The chemical problem at this site was to satisfy a mixed surface, on which acidic and basic side chains lay among exposed nonpolar groups, without burying a charge that lacked a partner. The target was a helix-turn-helix domain-containing protein from Corynebacterium, and the binder was an antibody Fv. All structures and binding outcomes were computed, and none was measured.

Target sequence: MSKRTKRQYSFDTKMEILRRHKAGELKSDLAKEYGLSSPALINHWVWQVNKGGPDALRPKPKGRPKGSARPAPVTEEDK

Starting Fv: VH: QVQLQESGPGLVAPSQSLSITCTVSGFSLTSIGVNWVRQPPGKGLEWLGMITLKGHKRYNSALKSRLSISKDNSKSQVFLKMNSLHTDDTARYYCARTGFNFFLYWGQGTTVTVSS VL: DIVLTQSPASLSASVGETVTITCRASGNIFEILAWYQQKQGKSPQLLVYYADNLADGVPSRFSGSGSGTQYSLKINSLQPDDFGSYYCQHDLDYYTFGGGTKLEIK

Structure prediction before any mutation:
């Protein structure tokens, strides 16, 4: 059985999930719909916004791996 | 402008069923969900369950087998049903609407006494 | 399943005193915690949400704090209107209340 081992979420996706949760949709339903690893991830995003505003959900830039023979892929910051 | 009001039977015999109606105004049940909470005399608050804007439901696991929550969006009403009543189910029953994911607006509550 | 334990269960204090009520969670709740005040014969009223945000109209002498598993509600300079019961609450699709703290006038 193969499946994605890691999921990264865009700023816009996180904000949409939080908007829907604030409107009263359940964290577990949203987690299932968006393929989140856990509904608790939504609590973590709520916490981040409460501490640092919406910008806290933005991915941070990643540097190129040293010594790569090819252009390193750019990946969004993991949650 | 947001208001919730509970309406219930007052007195109910053991082993019978309880039905309470929460009538809401100032918001749409298609936009925000509603929660049910009870408080036995002299005791603390106990969350019973909820119905979301989309009609999804969650129940207190200890009471789930006896609870049913439903709604009629066009009438702005939410319904709580509890079966197989015990005297321990005597309480004040509230409906509440969320704000910031917590219960910002509450009804006045309605007292239900379960007694012979 | 998160359990919230409030302490003390009851507390007597005089007008003008400062009191602190605590709420301990059985696991990390990421500050997803509210505090409610309930005056005798009335419905509960939201005081604090997300551990430290005051609800509209709540006097600044109330403050919430905490992180992880440990949370507190502090009431500075108690007023007669502050006497009643206080409850903490957590949400992860299933809401859970603490057992409550009754604050009585000494």
């Amino acid at each position: 059985m193969s499946k994605r081992t890691k999921r990264q979420y865009s700023f816009d996706t996180k904000m949409e999930i939080l908007r829907r949760h604030k409107a009263g949709e359940l964290k577990s339903d949203l987690a299932k719909e968006y393929g989140l690893s856990s509904p608790a991830l939504i609590n973590h995003w709520v916490w981040q916004v409460n501490k640092g505003g919406p910008d806290a959900l933005r991915p941070k830039p990643k540097g190129r791996p040293k010594g790569s023979a090819r252009p390193a892929p750019v990946t969004e910051e993991d949650k | 402008q947001v208001q919730l009001q509970e309406s219930g039977p007052g007195l109910v015999a053991p082993s019978q069923s309880l039905s309470i109606t929460c009538t809401v105004s100032g918001f749409s049940l298609t936009s925000i969900g509603v929660n049910w909470v009870r408080q036995p005399p002299g005791k603390g608050l106990e969350w019973l369950g909820m119905i979301t804007l989309k009609g999804h439901k969650r129940y207190n696991s200890a009471l789930k087998s006896r609870l049913s929550i439903s709604k009629d969006n066009s009438k702005s009403q939410v319904f709580l049903k509890m079966n197989s009543l015990h005297t321990d189910d005597t309480a004040r029953y509230y409906c509440a609407r969320t704000g910031f994911n917590f219960f910002l607006y509450w009804g006045q509550g309605t007292t239900v006494t379960v007694s012979s | 399943d998160i359990v919230l334990t409030q302490s003390p269960a009851s507390l007597s204090a005089s007008v003008g005193e400062t009191v602190t009520i605590t709420c301990r969670a059985s696991g990390n709740i990421f500050e997803i915690l509210a505090w409610y005040q309930q005056k005798q014969g009335k419905s509960p009223q939201l005081l604090v949400y997300y551990a430290d945000n005051l609800a509209d109209g709540v006097p600044s002498r109330f403050s919430g704090s905490g992180s992880g598993t440990q949370y507190s509600l502090k009431i500075n300079s108690l007023q007669p209107d502050d006497f009643g019961s206080y409850y903490c609450q957590h949400d992860l699709d299933y809401y859970t209340f603490g057992g409550g703290t009754k604050l009585e006038i000494k």

Numbering was sequential along each chain, with H: and L: marking heavy- and light-chain residues and target residues left unprefixed. Initially, CDR-H2 lay across target residues Gly24 to Asp29, CDR-L3 met Lys27, Ser28 and Pro39, and CDR-L1 and CDR-L2 faced the helix from Asn43 to Lys51. Each design was built on and compared with the best so far, termed the reference.

The first design changed H:serine 31 to asparagine and H:glycine 33 to tyrosine, and predicted affinity fell. Both original residues had only grazed Ala23. H:Asn31 found no steady partner, while H:Tyr33 hydrogen-bonded to the His21 backbone. The binder shifted, and the accompanying loss of H:Met50 and H:Thr52 packing on Leu26 may have outweighed the new bond.

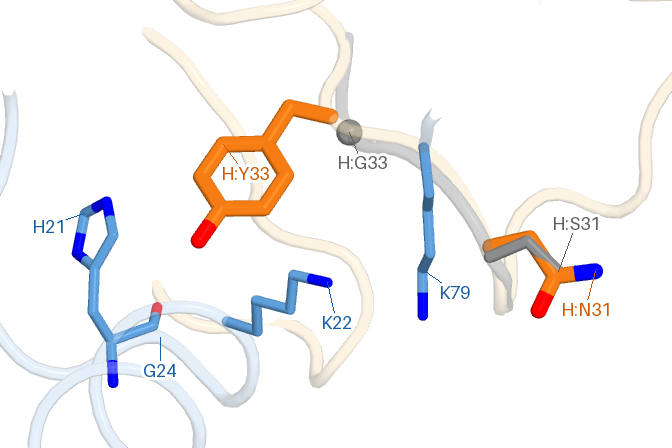
H:serine 31 to asparagine and H:glycine 33 to tyrosine near His21, Lys22 and Gly24, with old side chains gray, new ones orange and target residues blue. The close-ups each come from a single predicted structure, whose polar contacts are dashed; the description keeps to bonds found in a majority of the models.

Mutating H:threonine 52 to leucine and H:histidine 56 to tyrosine reduced predicted binding. The threonine had rested against Leu26 and the histidine had hydrogen-bonded to Asp29. No reliable pose emerged, so crowding by the larger side chains remained a conjecture.

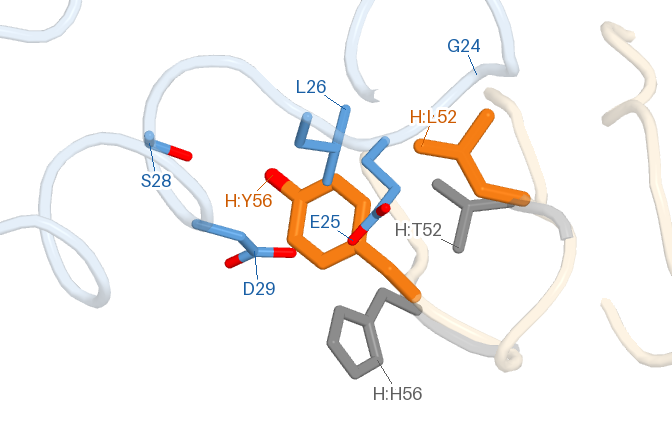
H:threonine 52 to leucine and H:histidine 56 to tyrosine, with Leu26 and Asp29.

With H:phenylalanine 100 changed to methionine, predicted affinity rose. Neither residue touched the target steadily, but H:Asn101 now packed against Lys22 and L:Asp91 hydrogen-bonded to His21, while two CDR-H2 contacts lapsed. The flexible methionine may have acted indirectly, by letting neighboring loops settle. This design became the reference.

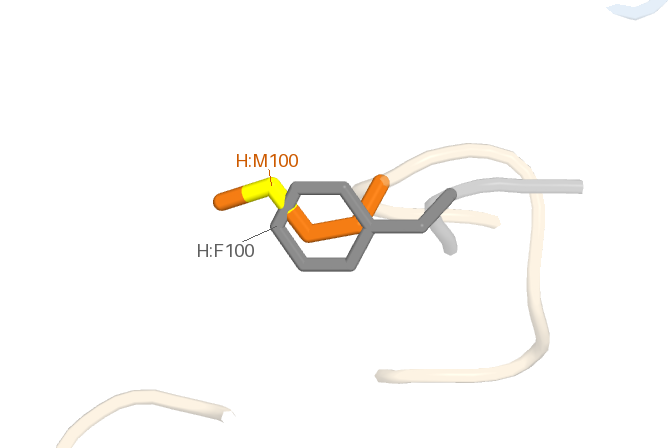
H:phenylalanine 100 to methionine, with no target residue near enough to draw.

Predicted binding was essentially unchanged by L:glutamate 31 to valine with L:isoleucine 32 to alanine. Valine still lay against Trp47 but lacked the glutamate's hydrogen bond to it and salt bridge to Lys51, and alanine gave up packing on Asn43 and Val46. In the shifted pose, new contacts from L:Phe30 and L:Tyr50 to Asn43 possibly compensated. The reference was retained.

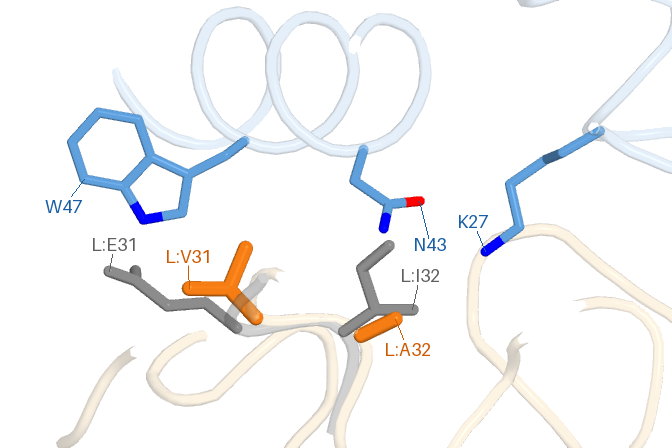
L:glutamate 31 to valine and L:isoleucine 32 to alanine, with Lys27, Asn43 and Trp47.

Combining H:serine 31 to leucine with L:aspartate 91 to leucine gave a predicted loss. H:Leu31, like the serine, merely brushed Ala23. L:Asp91 had formed a salt bridge and backbone hydrogen bond with Lys27 and a hydrogen bond with His21, whereas leucine scarcely reached either. Depriving Lys27 of its counter-charge was the likelier cause.

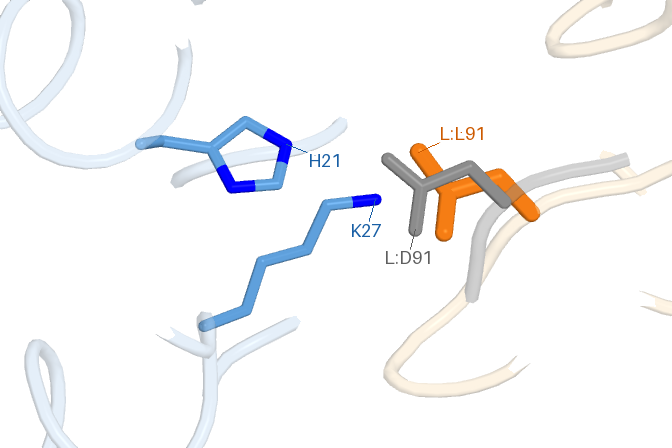
L:aspartate 91 to leucine, with His21 and Lys27.

When L:phenylalanine 30 became tyrosine and L:aspartate 93 became phenylalanine, predicted affinity fell sharply. Position 30 kept its contact with Asn43. L:Asp93, however, had hydrogen-bonded to the backbone of Lys27 and Ser28 and to the Ser28 side chain. Phenylalanine, unable to make these bonds, lay against Pro39 and Ala40 in a shifted pose, and this exchange probably explained the loss.

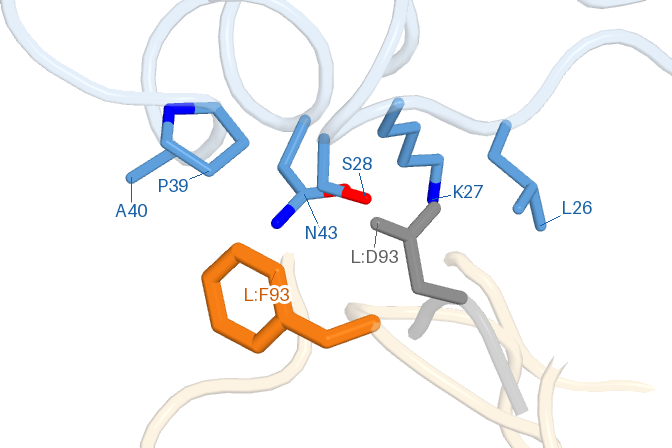
L:aspartate 93 to phenylalanine, with Lys27, Ser28, Pro39 and Ala40.

H:isoleucine 32 to valine, paired with L:phenylalanine 30 to glutamine, left predicted affinity about level. H:Val32 stayed at the fringe of Ala23, and glutamine packed against Asn43 as phenylalanine had, suggesting that this contact needed no aromatic ring. Neither mutation was kept.

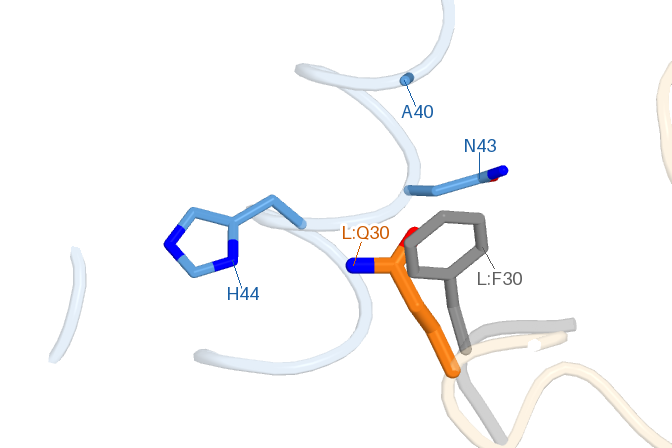
L:phenylalanine 30 to glutamine, with Ala40, Asn43 and His44.

Changing H:isoleucine 32 to lysine and L:asparagine 53 to arginine was predicted to strengthen binding. The lysine made no steady contact. L:Asn53 had hydrogen-bonded to Asn50; the longer arginine bonded to that residue's backbone and reached Pro73, despite approaching the like charge of Arg70. The pose shifted, bringing H:Met100 against His21. The arginine's reach offered the more direct explanation, although it was not tested alone. Both mutations entered the reference.

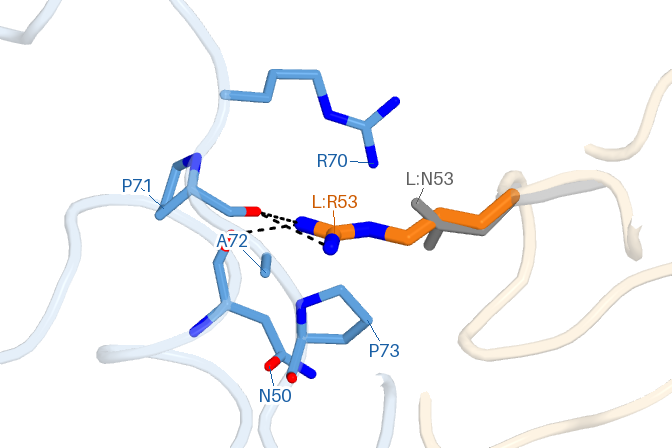
L:asparagine 53 to arginine, with Asn50, Arg70 and Pro73.

Predicted affinity was far lower after L:isoleucine 32 to phenylalanine and L:leucine 92 to isoleucine. The original residues had fitted against Asn43 and Val46, and against Pro39 and Ala40, respectively. A bulky ring or altered branching may have spoiled that fit, but the complex could not be modelled with confidence.

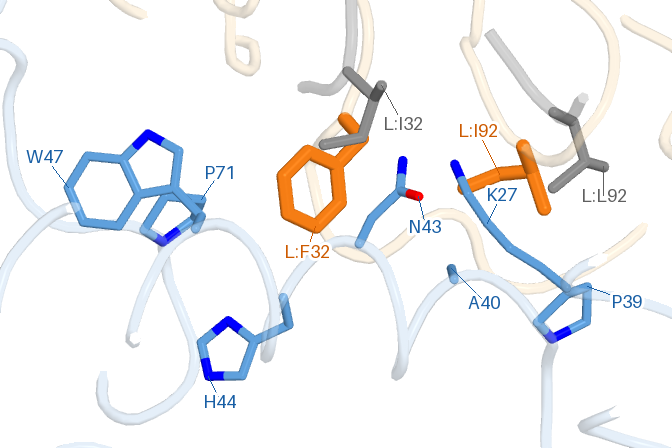
L:isoleucine 32 to phenylalanine and L:leucine 92 to isoleucine, with Pro39, Ala40 and Asn43.

The single mutation of L:tyrosine 50 to isoleucine was predicted to weaken binding. Tyrosine had packed against Val46 and Thr75 and hydrogen-bonded to the latter. Isoleucine met only Asn50, and H:Met100 also lost Thr75. The long, hydroxyl-bearing ring thus appeared suited to spanning the target's helix and C-terminal loop.

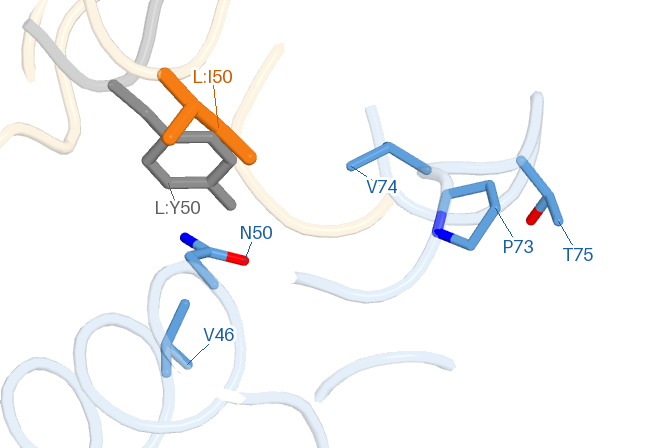
L:tyrosine 50 to isoleucine, with Val46, Asn50 and Thr75.

A design carrying H:threonine 52 to serine and H:leucine 53 to phenylalanine showed a predicted gain. Serine preserved the contact with Leu26, while phenylalanine covered Glu25 as well as the Ala23 and Gly24 that leucine had reached. A flat ring plausibly suited this turn, where small side chains left the backbone accessible. The pair was carried forward, its separate contributions unresolved.

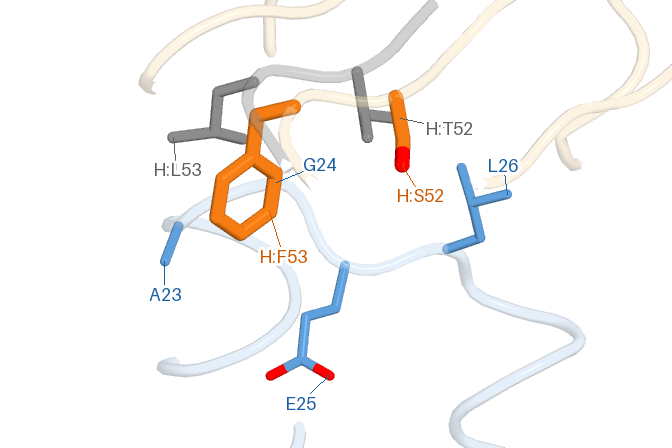
H:threonine 52 to serine and H:leucine 53 to phenylalanine, with Ala23 through Leu26.

Replacing L:aspartate 52 with tyrosine and L:arginine 53 with methionine lowered predicted affinity. The aspartate had formed a salt bridge with Arg70, and the arginine had bonded to the backbone of Asn50 and Pro71 while lying against Arg70 and Pro73. Tyrosine only skimmed Lys51 and methionine had no steady partner, suggesting that this loop was held largely by polar chemistry.

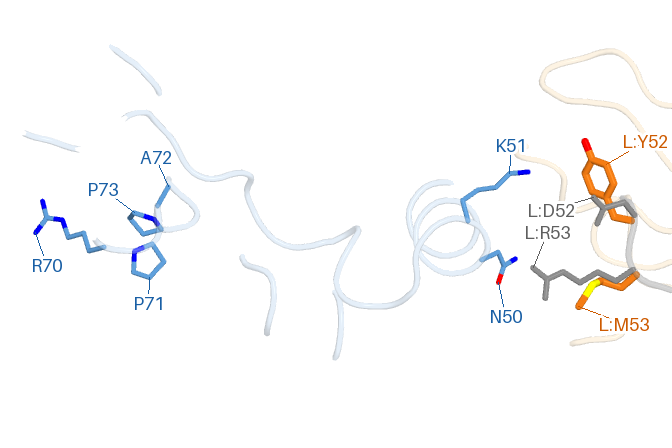
L:aspartate 52 to tyrosine and L:arginine 53 to methionine, with Asn50, Lys51, Arg70 and Pro71.

A large predicted loss followed H:arginine 97 to proline with L:tyrosine 50 to proline. The arginine's salt bridge to Asp78 and the tyrosine's packing on Val46 and Pro73 both vanished, and the binder adopted a different pose. Proline restricts the backbone and may also have distorted either loop.

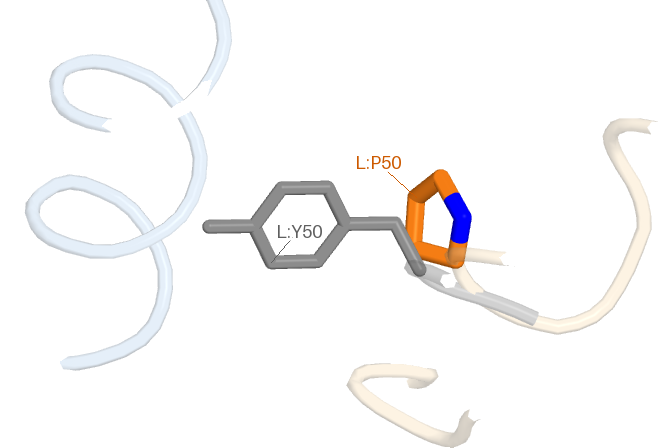
L:tyrosine 50 to proline, with no target residue near enough to draw.

On its own, H:asparagine 101 to alanine greatly reduced predicted binding. Asparagine had made only glancing contact with Thr75, and alanine made no steady contact, a difference too small to explain the result. Since the pose shifted and H:Met100 lost Thr75, the asparagine may have supported the shape of CDR-H3.

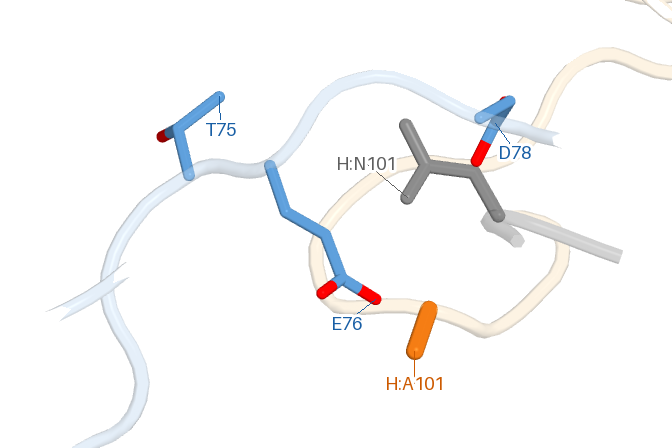
H:asparagine 101 to alanine, with Thr75, Glu76 and Asp78.

Joining H:methionine 100 to tyrosine with H:asparagine 101 to alanine caused predicted affinity to fall steeply. In the reference, methionine had lain against His21, Lys22 and Thr75, but this design yielded no trustworthy pose. Because the alanine was costly by itself, the tyrosine's effect could not be judged.

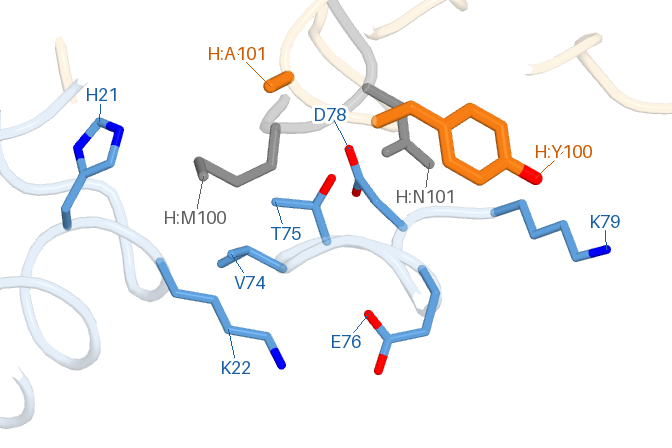
H:methionine 100 to tyrosine and H:asparagine 101 to alanine, with His21, Lys22 and Thr75.

For L:tyrosine 50 to isoleucine with L:arginine 53 to leucine, predicted affinity was much lower. The original side chains had shared Pro73, with tyrosine also meeting Val46 and arginine donating hydrogen bonds to the target backbone. No dependable pose was obtained, consistent with shorter aliphatic residues failing to hold this region.

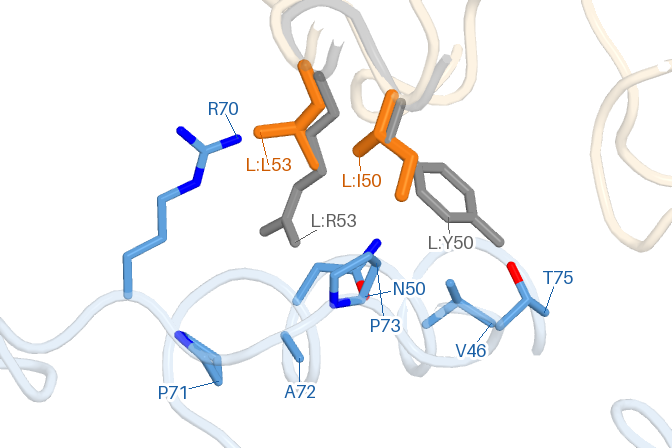
L:tyrosine 50 to isoleucine and L:arginine 53 to leucine, with Val46, Asn50, Pro71 and Pro73.

The mutation of H:arginine 58 to aspartate was predicted to weaken binding considerably. Arginine had packed against Leu26, hydrogen-bonded to Ser28 and paired with Asp29. Aspartate, shorter and probably repelled by Asp29, kept none of these contacts. The pose shifted, and the distant bridge between L:Asp52 and Arg70 was lost too.

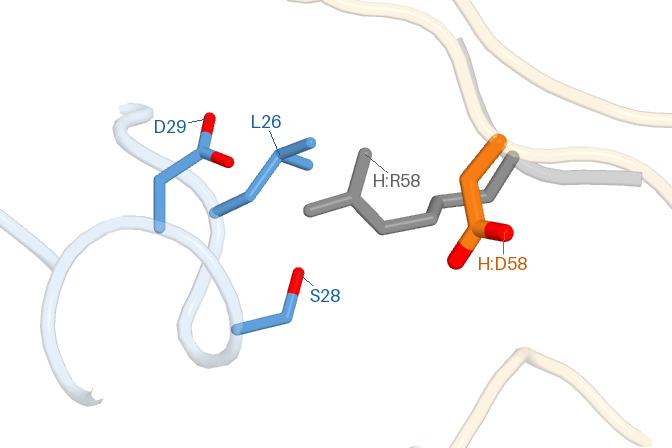
H:arginine 58 to aspartate, with Leu26, Ser28 and Asp29.

Shortening L:leucine 92 to valine made no appreciable difference to predicted binding. Valine retained Pro39 but no longer reached Ala40, implying that the latter contact contributed little. The reference stood.

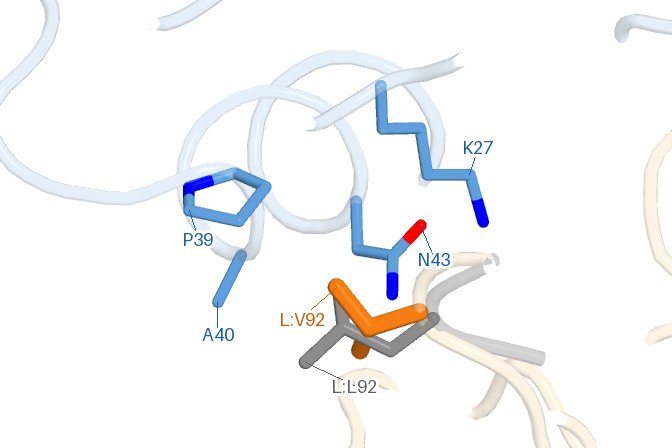
L:leucine 92 to valine, with Pro39 and Ala40.

The best design overall carried H:Lys32, H:Ser52, H:Phe53, H:Met100 and L:Arg53. Its interface was modelled with confidence, and its predicted affinity was far higher than that of the starting Fv.

Final Fv: VH: QVQLQESGPGLVAPSQSLSITCTVSGFSLTSKGVNWVRQPPGKGLEWLGMISFKGHKRYNSALKSRLSISKDNSKSQVFLKMNSLHTDDTARYYCARTGMNFFLYWGQGTTVTVSS VL: DIVLTQSPASLSASVGETVTITCRASGNIFEILAWYQQKQGKSPQLLVYYADRLADGVPSRFSGSGSGTQYSLKINSLQPDDFGSYYCQHDLDYYTFGGGTKLEIK

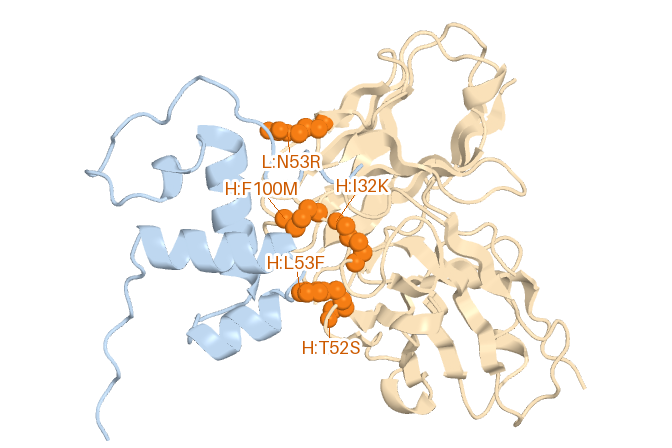
The final complex, with the target pale blue, the binder pale orange and side chains differing from the start as orange spheres.

Taken together, the predictions favored charged and hydrogen-bonding partners along target residues Lys27 to Asp29: H:Arg58 opposite Asp29 and, on the evidence of paired mutations, L:Asp91 at Lys27 and L:Asp93 at the neighboring backbone. They favored a small H:Ser52 beside Leu26 together with an aromatic H:Phe53 over Ala23 to Glu25, and methionine at H:100 next to a retained H:Asn101. Toward the target's C-terminal loop, they preferred the ring of L:Tyr50, an acid at L:52 for Arg70 and the long hydrogen-bond donor L:Arg53. Positions L:30, L:31 and L:92 appeared more tolerant. The changes to avoid were charge reversal at H:58, alanine at H:101, loss of the L:50 tyrosine, nonpolar replacements in the polar networks of CDR-L2 and CDR-L3 and, less certainly, added bulk at H:33, H:52 or L:32.